The target is a DNA glycosylase from Actinomycetota, possibly a single domain of it. Enzymes of this kind remove damaged bases from DNA.

Target sequence: MSESLDDLPEVADLAGPGMRLLLVGINPSPLTARTGYHFAHPGNRFYPALRRAGVLPEAARTPELAAPVLVERGVGITNLSPRPTARADELDDEEVRAGRERVTAAVRAHGPRVVAVAGVTSYRVAFADRRARLGRQAHDLEGAELWVVPNPSGLNAHATIDSLARDYREVAEAAGVPLDDVPTLP

Starting minibinder, 92 residues: MDDDAGVNPTQKRFARRLVELAVKFVKGESDKDDKAQFEVLVRAFGRVAIPYFKRVAKRAAKDLDPDERAKLEKQLEALLEAKEERRRARSN

Predicted complex (target, then binder):
Amino acid sequence: MSESLDDLPEVADLAGPGMRLLLVGINPSPLTARTGYHFAHPGNRFYPALRRAGVLPEAARTPELAAPVLVERGVGITNLSPRPTARADELDDEEVRAGRERVTAAVRAHGPRVVAVAGVTSYRVAFADRRARLGRQAHDLEGAELWVVPNPSGLNAHATIDSLARDYREVAEAAGVPLDDVPTLP
Amino acid sequence: MDDDAGVNPTQKRFARRLVELAVKFVKGESDKDDKAQFEVLVRAFGRVAIPYFKRVAKRAAKDLDPDERAKLEKQLEALLEAKEERRRARSN
């Protein structure tokens, strides 16, 4: 199991010109490592939530179809850690803390208006802020607004596709990401 | 030539997919979803990756007959010309 993961190619950040919003996952799943598509696990609610939020059109049904639309709209994706694991809680805190510098480098490189870390628990460790809550943080990161959004994993019992869609639409609006019209979210 | 060293791997993936779709168009194997994806990729594809894109296109052309190769070259030239025209329009 671990040896096959070690043989997988490095998972590239989703990036392109004109980045407005940098989304920061925790680390790649094994499926992400094999396919190169972020949030690729079938149970992950990232893509359904982004479609519900109008960040992605309904036609972007697969990660392959979604990736260029995200880049075109100024959305990038990186992770706190590049190391793939079956579960994010397999990362130790030192690895997660190192993610702050990794994200900082990505913000410098791409110049997004907003950077949003997808997971409160991992944000608290990575940014050494045990009291951090969802939403915009008091401090910017390298000139970008710093936000925390919920982890879109299907394992996050505190979120639904609808609640994720509201949170992700809000941060996309703050970043100036072009959005489709959508029905009023409940 | 280290042109590839500074190119984000996502942009390389977009370049490879663009060439793959262009080959499908030349061979008459594309569908409506392929055409829609091609248009999005052209907009998402960054100018920094053009040298890499050209190398991928040259490699793909090796497996084509002369008529297919000529069609591919015309299609890819039109793509690059359209990107240059869009860049100039945005700069003004």
């Amino acid at each position: 199991m671990s040896e096959s993961l070690d043989d997988l190619p490095e998972v590239a950040d989703l990036a392109g010109p004109g980045m407005r919003l940098l989304l920061v996952g925790i680390n790649p799943s094994p499926l992400t490592a094999r396919t190169g598509y972020h949030f690729a696990h079938p149970g992950n609610r990232f893509y359904p939530a982004l479609r519900r939020a109008g960040v992605l059109p309904e036609a972007a049904r697969t990660p392959e179809l979604a990736a260029p639309v995200l880049v075109e709209r100024g959305v990038g994706i990186t992770n706190l850690s590049p190391r793939p694991t079956a579960r994010a809680d397999e990362l130790d805190d030192e690895e997660v803390r190192a993610g702050r510098e990794r994200v900082t480098a990505a913000v410098r490189a791409h110049g997004p208006r907003v950077v949003a870390v997808a997971g409160v628990t991992s944000y608290r460790v990575a940014f050494a802020d045990r009291r951090a809550r969802l939403g915009r943080q008091a401090h910017d990161l390298e000139g970008a607004e710093l936000w925390v959004v919920p982890n879109p994993s299907g394992l996050n019992a505190h979120a639904t596709i609808d609640s994720l869609a509201r949170d992700y639409r809000e941060v996309a609006e703050a970043a100036g990401v072009p959005l489709d019209d959508v029905p009023t979210l409940p | 030539m280290d042109d590839d060293a500074g190119v984000n791997p996502t942009q390389k993936r977009f370049a490879r997919r663009l060439v793959e779709l262009a080959v499908k168009f030349v061979k008459g194997e594309s569908d409506k979803d392929d055409k829609a994806q091609f248009e999005v990729l052209v907009r998402a594809f960054g100018r920094v990756a053009i040298p890499y894109f050209k190398r991928v296109a040259k490699r793909a052309a090796k497996d084509l007959d002369p008529d297919e190769r000529a069609k591919l070259e015309k299609q890819l030239e039109a793509l690059l010309e359209a990107k240059e025209e869009r860049r100039r329009a945005r700069s003004n």

The site centers on a target helix, where nonpolar Leu65, Ala67, Pro68, Val69 and Val71 lie between acidic Glu64 and Glu72. Nearby are the loop from Ala12 to Pro17 and the stretches Thr35 to Tyr37 and Ala59 to Arg61.

Every structure and binding effect described here is computed rather than measured. Each round changes the parent, meaning the best design so far.

## Round 1: R13N and R17V

Would the variant with R13N and R17V be preferred over the parent for engaging the target?

Prediction: No, the parent binds far better. In the binder's first helix, Arg13 grazes the target's Thr35, Gly36 and Tyr37, while Arg17 forms a salt bridge with Glu64. The variant cannot be placed reliably on the target. Losing the charge pair may matter, but the changes are not tested separately.

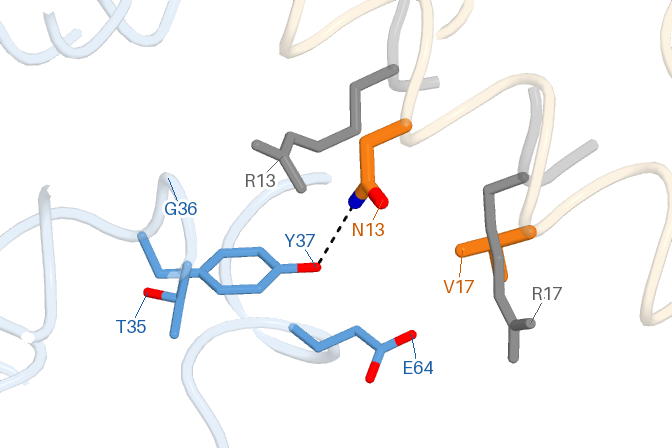
R13N and R17V near the target's Thr35, Gly36, Tyr37 and Glu64, with old side chains gray, new ones orange and target residues blue. Only one of the repeated predictions is pictured each time, with dashes for its possible hydrogen bonds; only those that persist from model to model count as bonds in the text.

## Round 2: A44Q

Does binding go down after A44Q?

Prediction: Yes, it drops steeply. Ala44, in the binder's second helix, nestles against the target's Pro68, Val71 and Glu72. With glutamine, no dependable complex emerges. A longer, polar side chain probably does not fit where a methyl group sits so close.

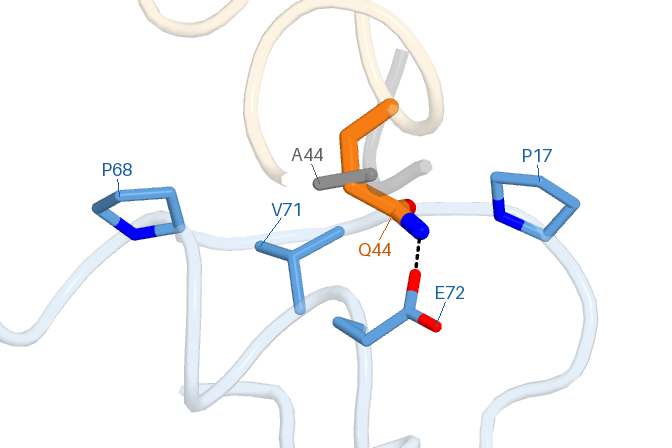
A44Q with the target's Pro17, Pro68, Val71 and Glu72.

## Round 3: Q37L and R43N

Could Q37L and R43N boost affinity for the target?

Prediction: Yes, they likely do, and this variant becomes the parent. Both lie in the binder's second helix. Gln37 rests on the target's Leu65, whereas Leu37 also reaches Glu64, plausibly making a better nonpolar fit. Asn43 still touches Glu72 but lacks arginine's salt bridge.

Elsewhere, the binder's Thr10 gains a hydrogen bond to the target's Ala15 backbone, while its Phe14 loses contact with Ala67 and its Ala44 with Glu72.

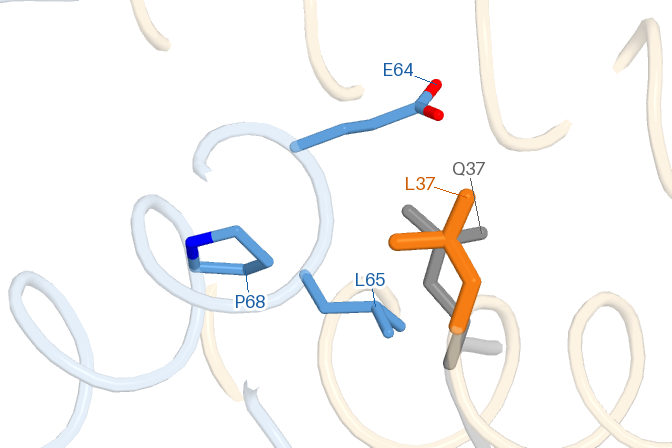
Q37L with the target's Glu64, Leu65 and Pro68.

## Round 4: N8S and V26A

Do N8S and V26A make this a weaker binder?

Prediction: No, binding is essentially unchanged, and the parent stays. The binder's loop residue Asn8 brushes the target's Ala15 and Gly16, and serine brushes only Ala15. Position 26, in the first helix, has no lasting target contact as valine or alanine, so little is at stake at the interface.

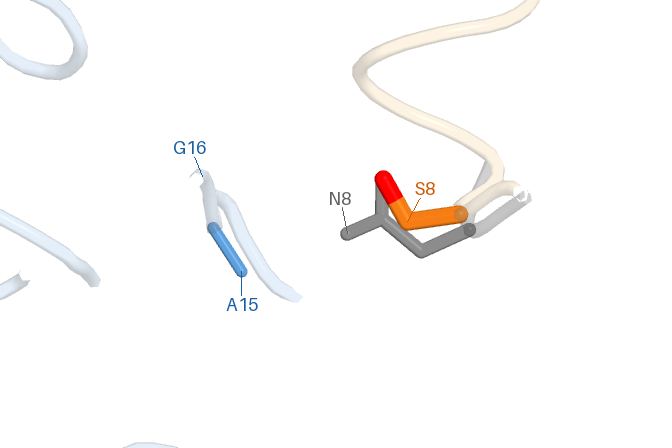
N8S beside the target's Ala15 and Gly16.

## Round 5: R13V and V40I

Does the binder bind better with R13V and V40I?

Prediction: No, much worse. In this parent, the binder's Arg13 donates a hydrogen bond to the target's Gly36 backbone. Valine's side chain cannot, and it makes no consistent contact. In the second helix, Ile40 covers the target's Pro68 and Val69 just as Val40 does. The lost bond is the visible difference, though a poor fit of isoleucine remains possible.

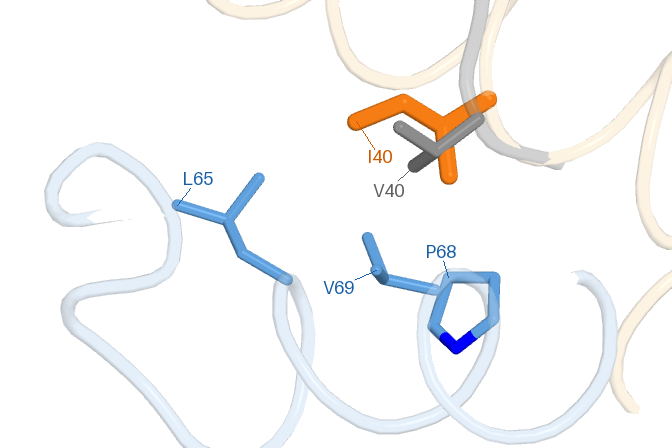
V40I with the target's Leu65, Pro68 and Val69.

## Round 6: F14H and L37Q

Are F14H and L37Q likely to harm binding?

Prediction: Yes, severely. Phe14, in the binder's first helix, lies against the target's Pro68 and Val71, and Leu37 against Glu64 and Leu65. Both replacements are more polar, and the variant's placement is uncertain. The starting design docks with Gln37, which casts suspicion on histidine as a poor partner for this nonpolar patch.

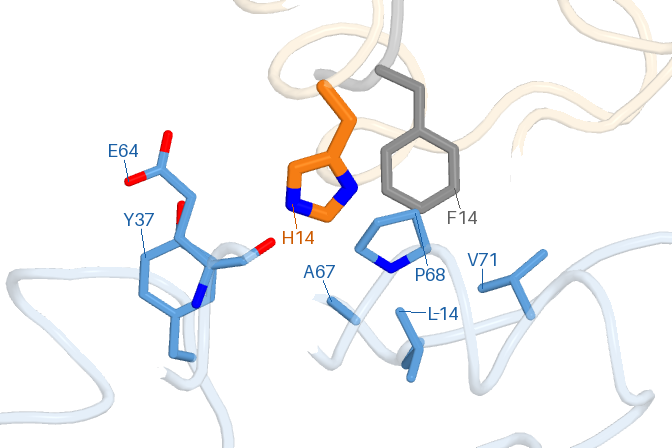
F14H among the target's Leu14, Tyr37, Glu64, Ala67, Pro68 and Val71.

## Round 7: N43R and D63M

Would the variant with N43R and D63M be preferred over the parent?

Prediction: No, neither binds noticeably better, so the parent stays. The binder's Arg43 restores the salt bridge to the target's Glu72, while position 63, in the third helix, stays off the interface. The bridge seems to add little, perhaps because water competes for it. This hints that Q37L supplies the gain in round 3.

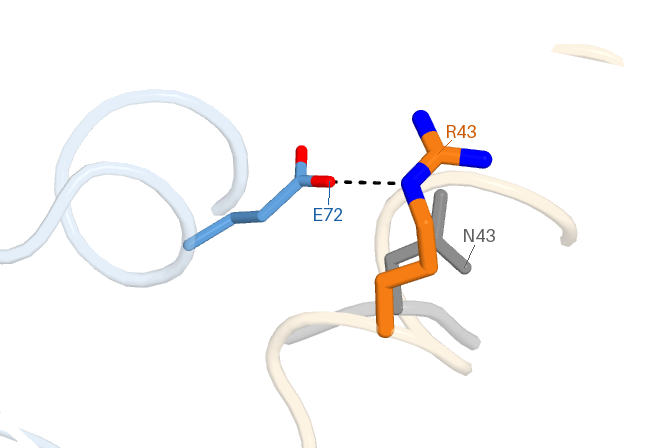
N43R beside the target's Glu72.

## Round 8: R13F and R17A

Does binding fall with R13F and R17A?

Prediction: Yes, sharply. The binder gives up Arg13's hydrogen bond to the target's Gly36 backbone and Arg17's salt bridge with Glu64. Neither new side chain can replace those interactions, and no trustworthy binding arrangement appears. As in round 1, both arginines go together, so their shares of the loss are unknown.

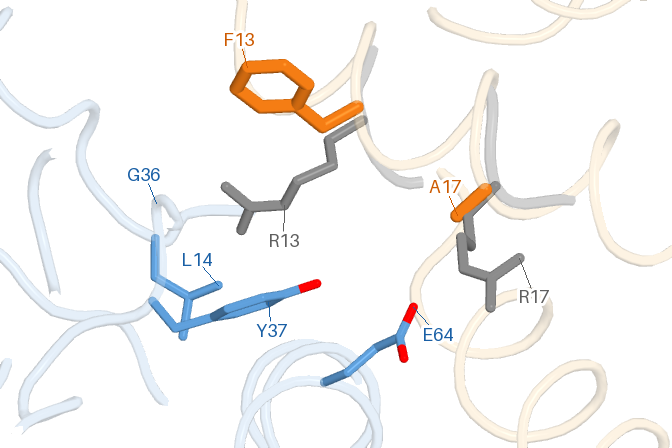
R13F and R17A, with the variant laid onto the parent's pose, near the target's Leu14, Gly36, Tyr37 and Glu64.

## Round 9: Q11F and L41V

Could Q11F and L41V strengthen binding?

Prediction: No, they likely reduce it greatly. The binder's Gln11, in the first helix, skims the target's Ala15, Gly16, Pro17 and Val71. Its Leu41, in the second, presses on Pro68. The variant finds no convincing position. The phenyl ring may crowd the target loop, or the shorter valine may leave a gap over Pro68.

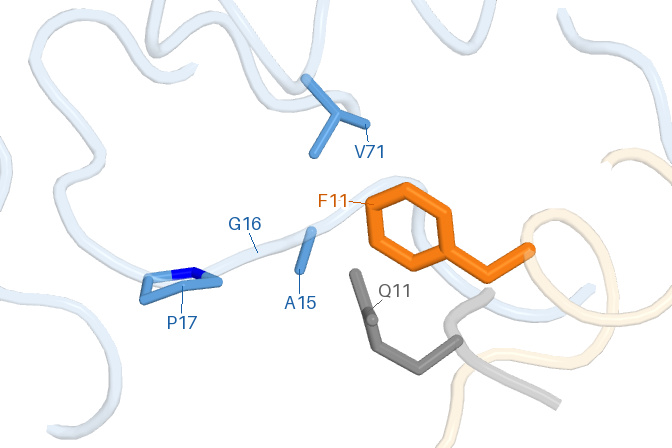
Q11F with the target's Ala15, Gly16, Pro17 and Val71.

## Round 10: P9A and L37M

Do P9A and L37M weaken the binder's hold?

Prediction: Yes, by a wide margin. Pro9, at the start of the binder's first helix, touches the target's Ala12, and Leu37 meets Glu64 and Leu65. The variant cannot be docked with confidence. Proline's rigid ring may help position the helix, and flexible methionine may fit less snugly than leucine, but neither explanation is tested alone.

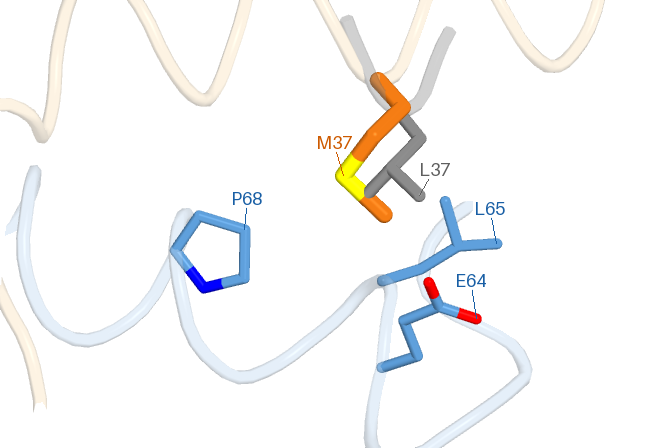
L37M with the target's Glu64, Leu65 and Pro68.

## Round 11: A36L

Does the binder bind better with A36L?

Prediction: Yes, better, and the change is carried forward. Ala36, in the binder's second helix, hardly reaches the target's Leu65, while leucine settles against it. The gain belongs to this single change and probably comes from burying more nonpolar surface.

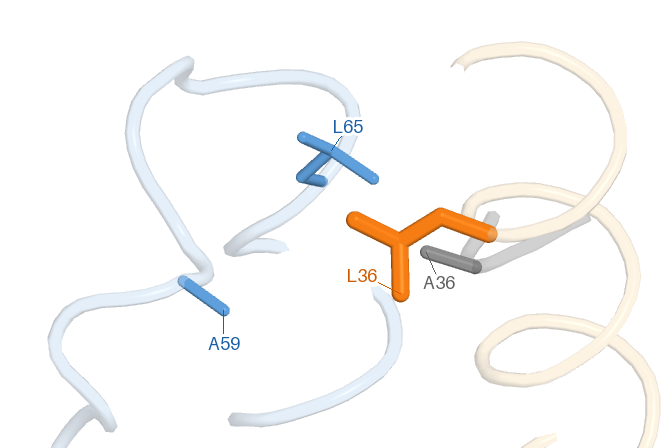
A36L with the target's Ala59 and Leu65.

## Round 12: A22G and V40F

Are A22G and V40F likely to be harmful to binding?

Prediction: No, they are likely beneficial, and both enter the parent. The binder's Phe40 keeps valine's contacts with the target's Pro68 and Val69 and extends to Ala60 and Leu65. Position 22, in the first helix, stays clear of the target either way. The broad ring is therefore the likelier cause, although it is not tested alone.

The binder's Asn8 also gains a hydrogen bond to the target's Ala15 backbone, and its Phe14 regains contact with Ala67.

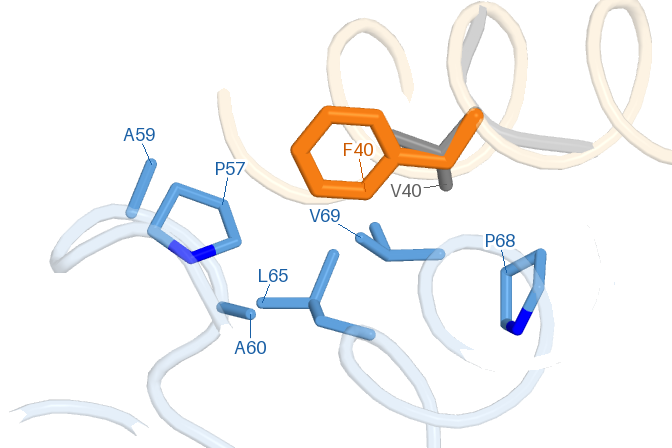
V40F among the target's Pro57, Ala59, Ala60, Leu65, Pro68 and Val69.

## Round 13: K62P and S91L

Would the variant with K62P and S91L be preferred over the parent?

Prediction: No, the parent binds better. These positions, in the binder's third and fourth helices, do not engage the target before or after. The binder's Ala44 nevertheless loses contact with the target's Val71. Proline may disturb its helix and shift the fold, but direct contacts do not explain the result.

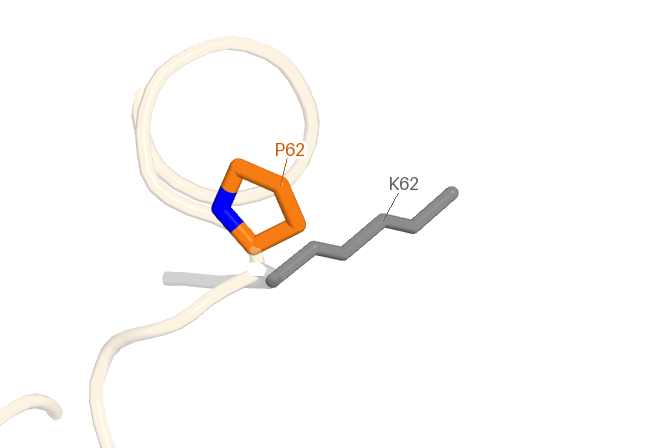
K62P, with no target residue close enough to be drawn.

## Round 14: R13Q

Does binding go down after R13Q?

Prediction: No, it stays about level, and the parent is kept. The binder's Arg13 now lies along the target's Gly36 and Tyr37, hydrogen bonding to Tyr37 and to the backbones of Thr35 and Gly36. Glutamine merely grazes Tyr37, and the binder's Phe14 slips off Ala67.

The contacts do not explain this tolerance. The expanded nonpolar patch may compensate, and the earlier losses involving position 13 all include another change.

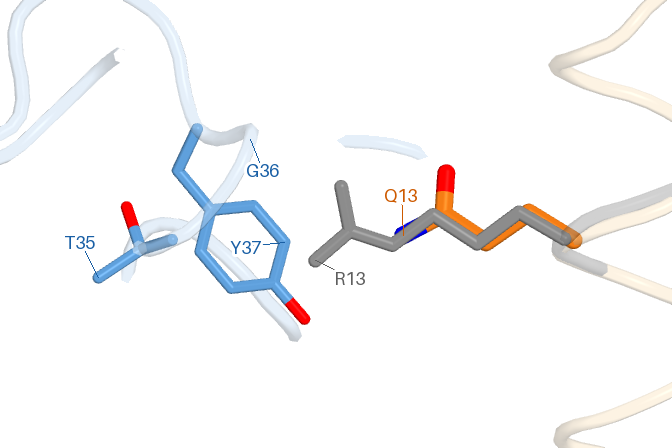
R13Q with the target's Thr35, Gly36 and Tyr37.

## Round 15: R13Q and L79V

Could R13Q together with L79V boost affinity?

Prediction: No, binding likely stays level, and the parent remains. The binder's Gln13 again trades arginine's hydrogen bonds for a glancing contact with the target's Tyr37. Position 79, in the fourth helix, is away from the interface with either side chain.

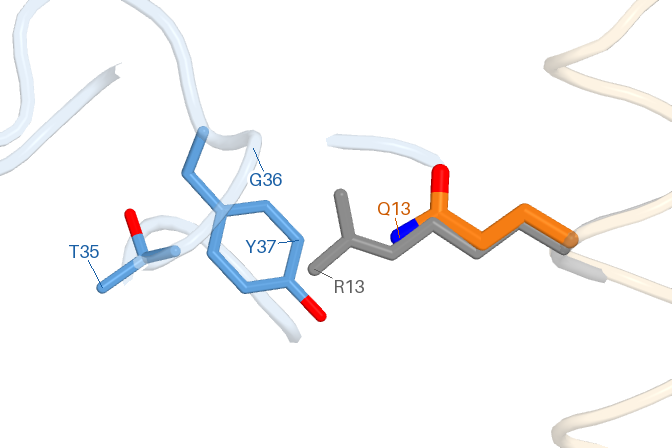
R13Q in the variant with L79V, beside the target's Thr35, Gly36 and Tyr37.

## What this target wants

The best design comes from round 12 and carries A22G, A36L, Q37L, V40F and R43N. It is predicted to bind far better than the starting design, with a confidently modelled interface.

Final sequence: MDDDAGVNPTQKRFARRLVELGVKFVKGESDKDDKLLFEFLVNAFGRVAIPYFKRVAKRAAKDLDPDERAKLEKQLEALLEAKEERRRARSN

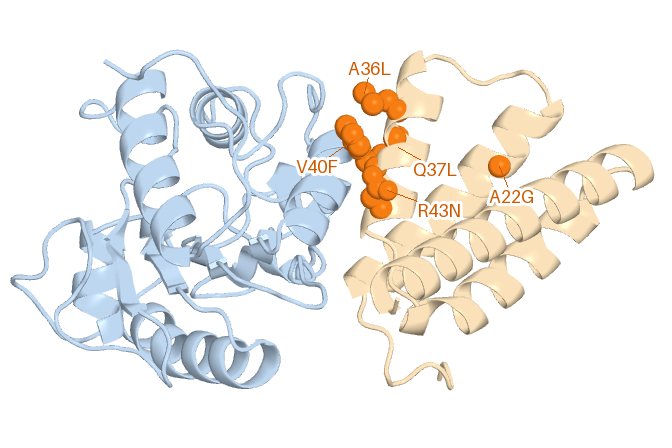
The final complex, with the target pale blue, the binder pale orange and side chains that differ from the start as orange spheres.

The predictions favor broad nonpolar coverage of the target's helix. Leucines at binder positions 36 and 37 flank the target's Leu65, with Leu36 also reaching Ala59, and an aromatic ring at 40 spans Ala60, Leu65, Pro68 and Val69. The binder's Phe14, Leu41 and small Ala44 complete the cover over Pro68.

Around that core, the modelled binder pairs Arg17 with the target's Glu64 and Asp33 with Arg61. Its Asn8 and Thr10 hydrogen bond to the target's loop backbone, and Pro9 rests on Ala12. Binder position 43 appears to accept asparagine or arginine, and position 13 accepts glutamine in the final design.

The clearest change to avoid is glutamine at binder position 44. Paired changes also advise caution about losing Arg17 or Pro9, making 14 polar, putting a ring at 11, shortening 41, replacing Leu37, or placing proline in the third helix.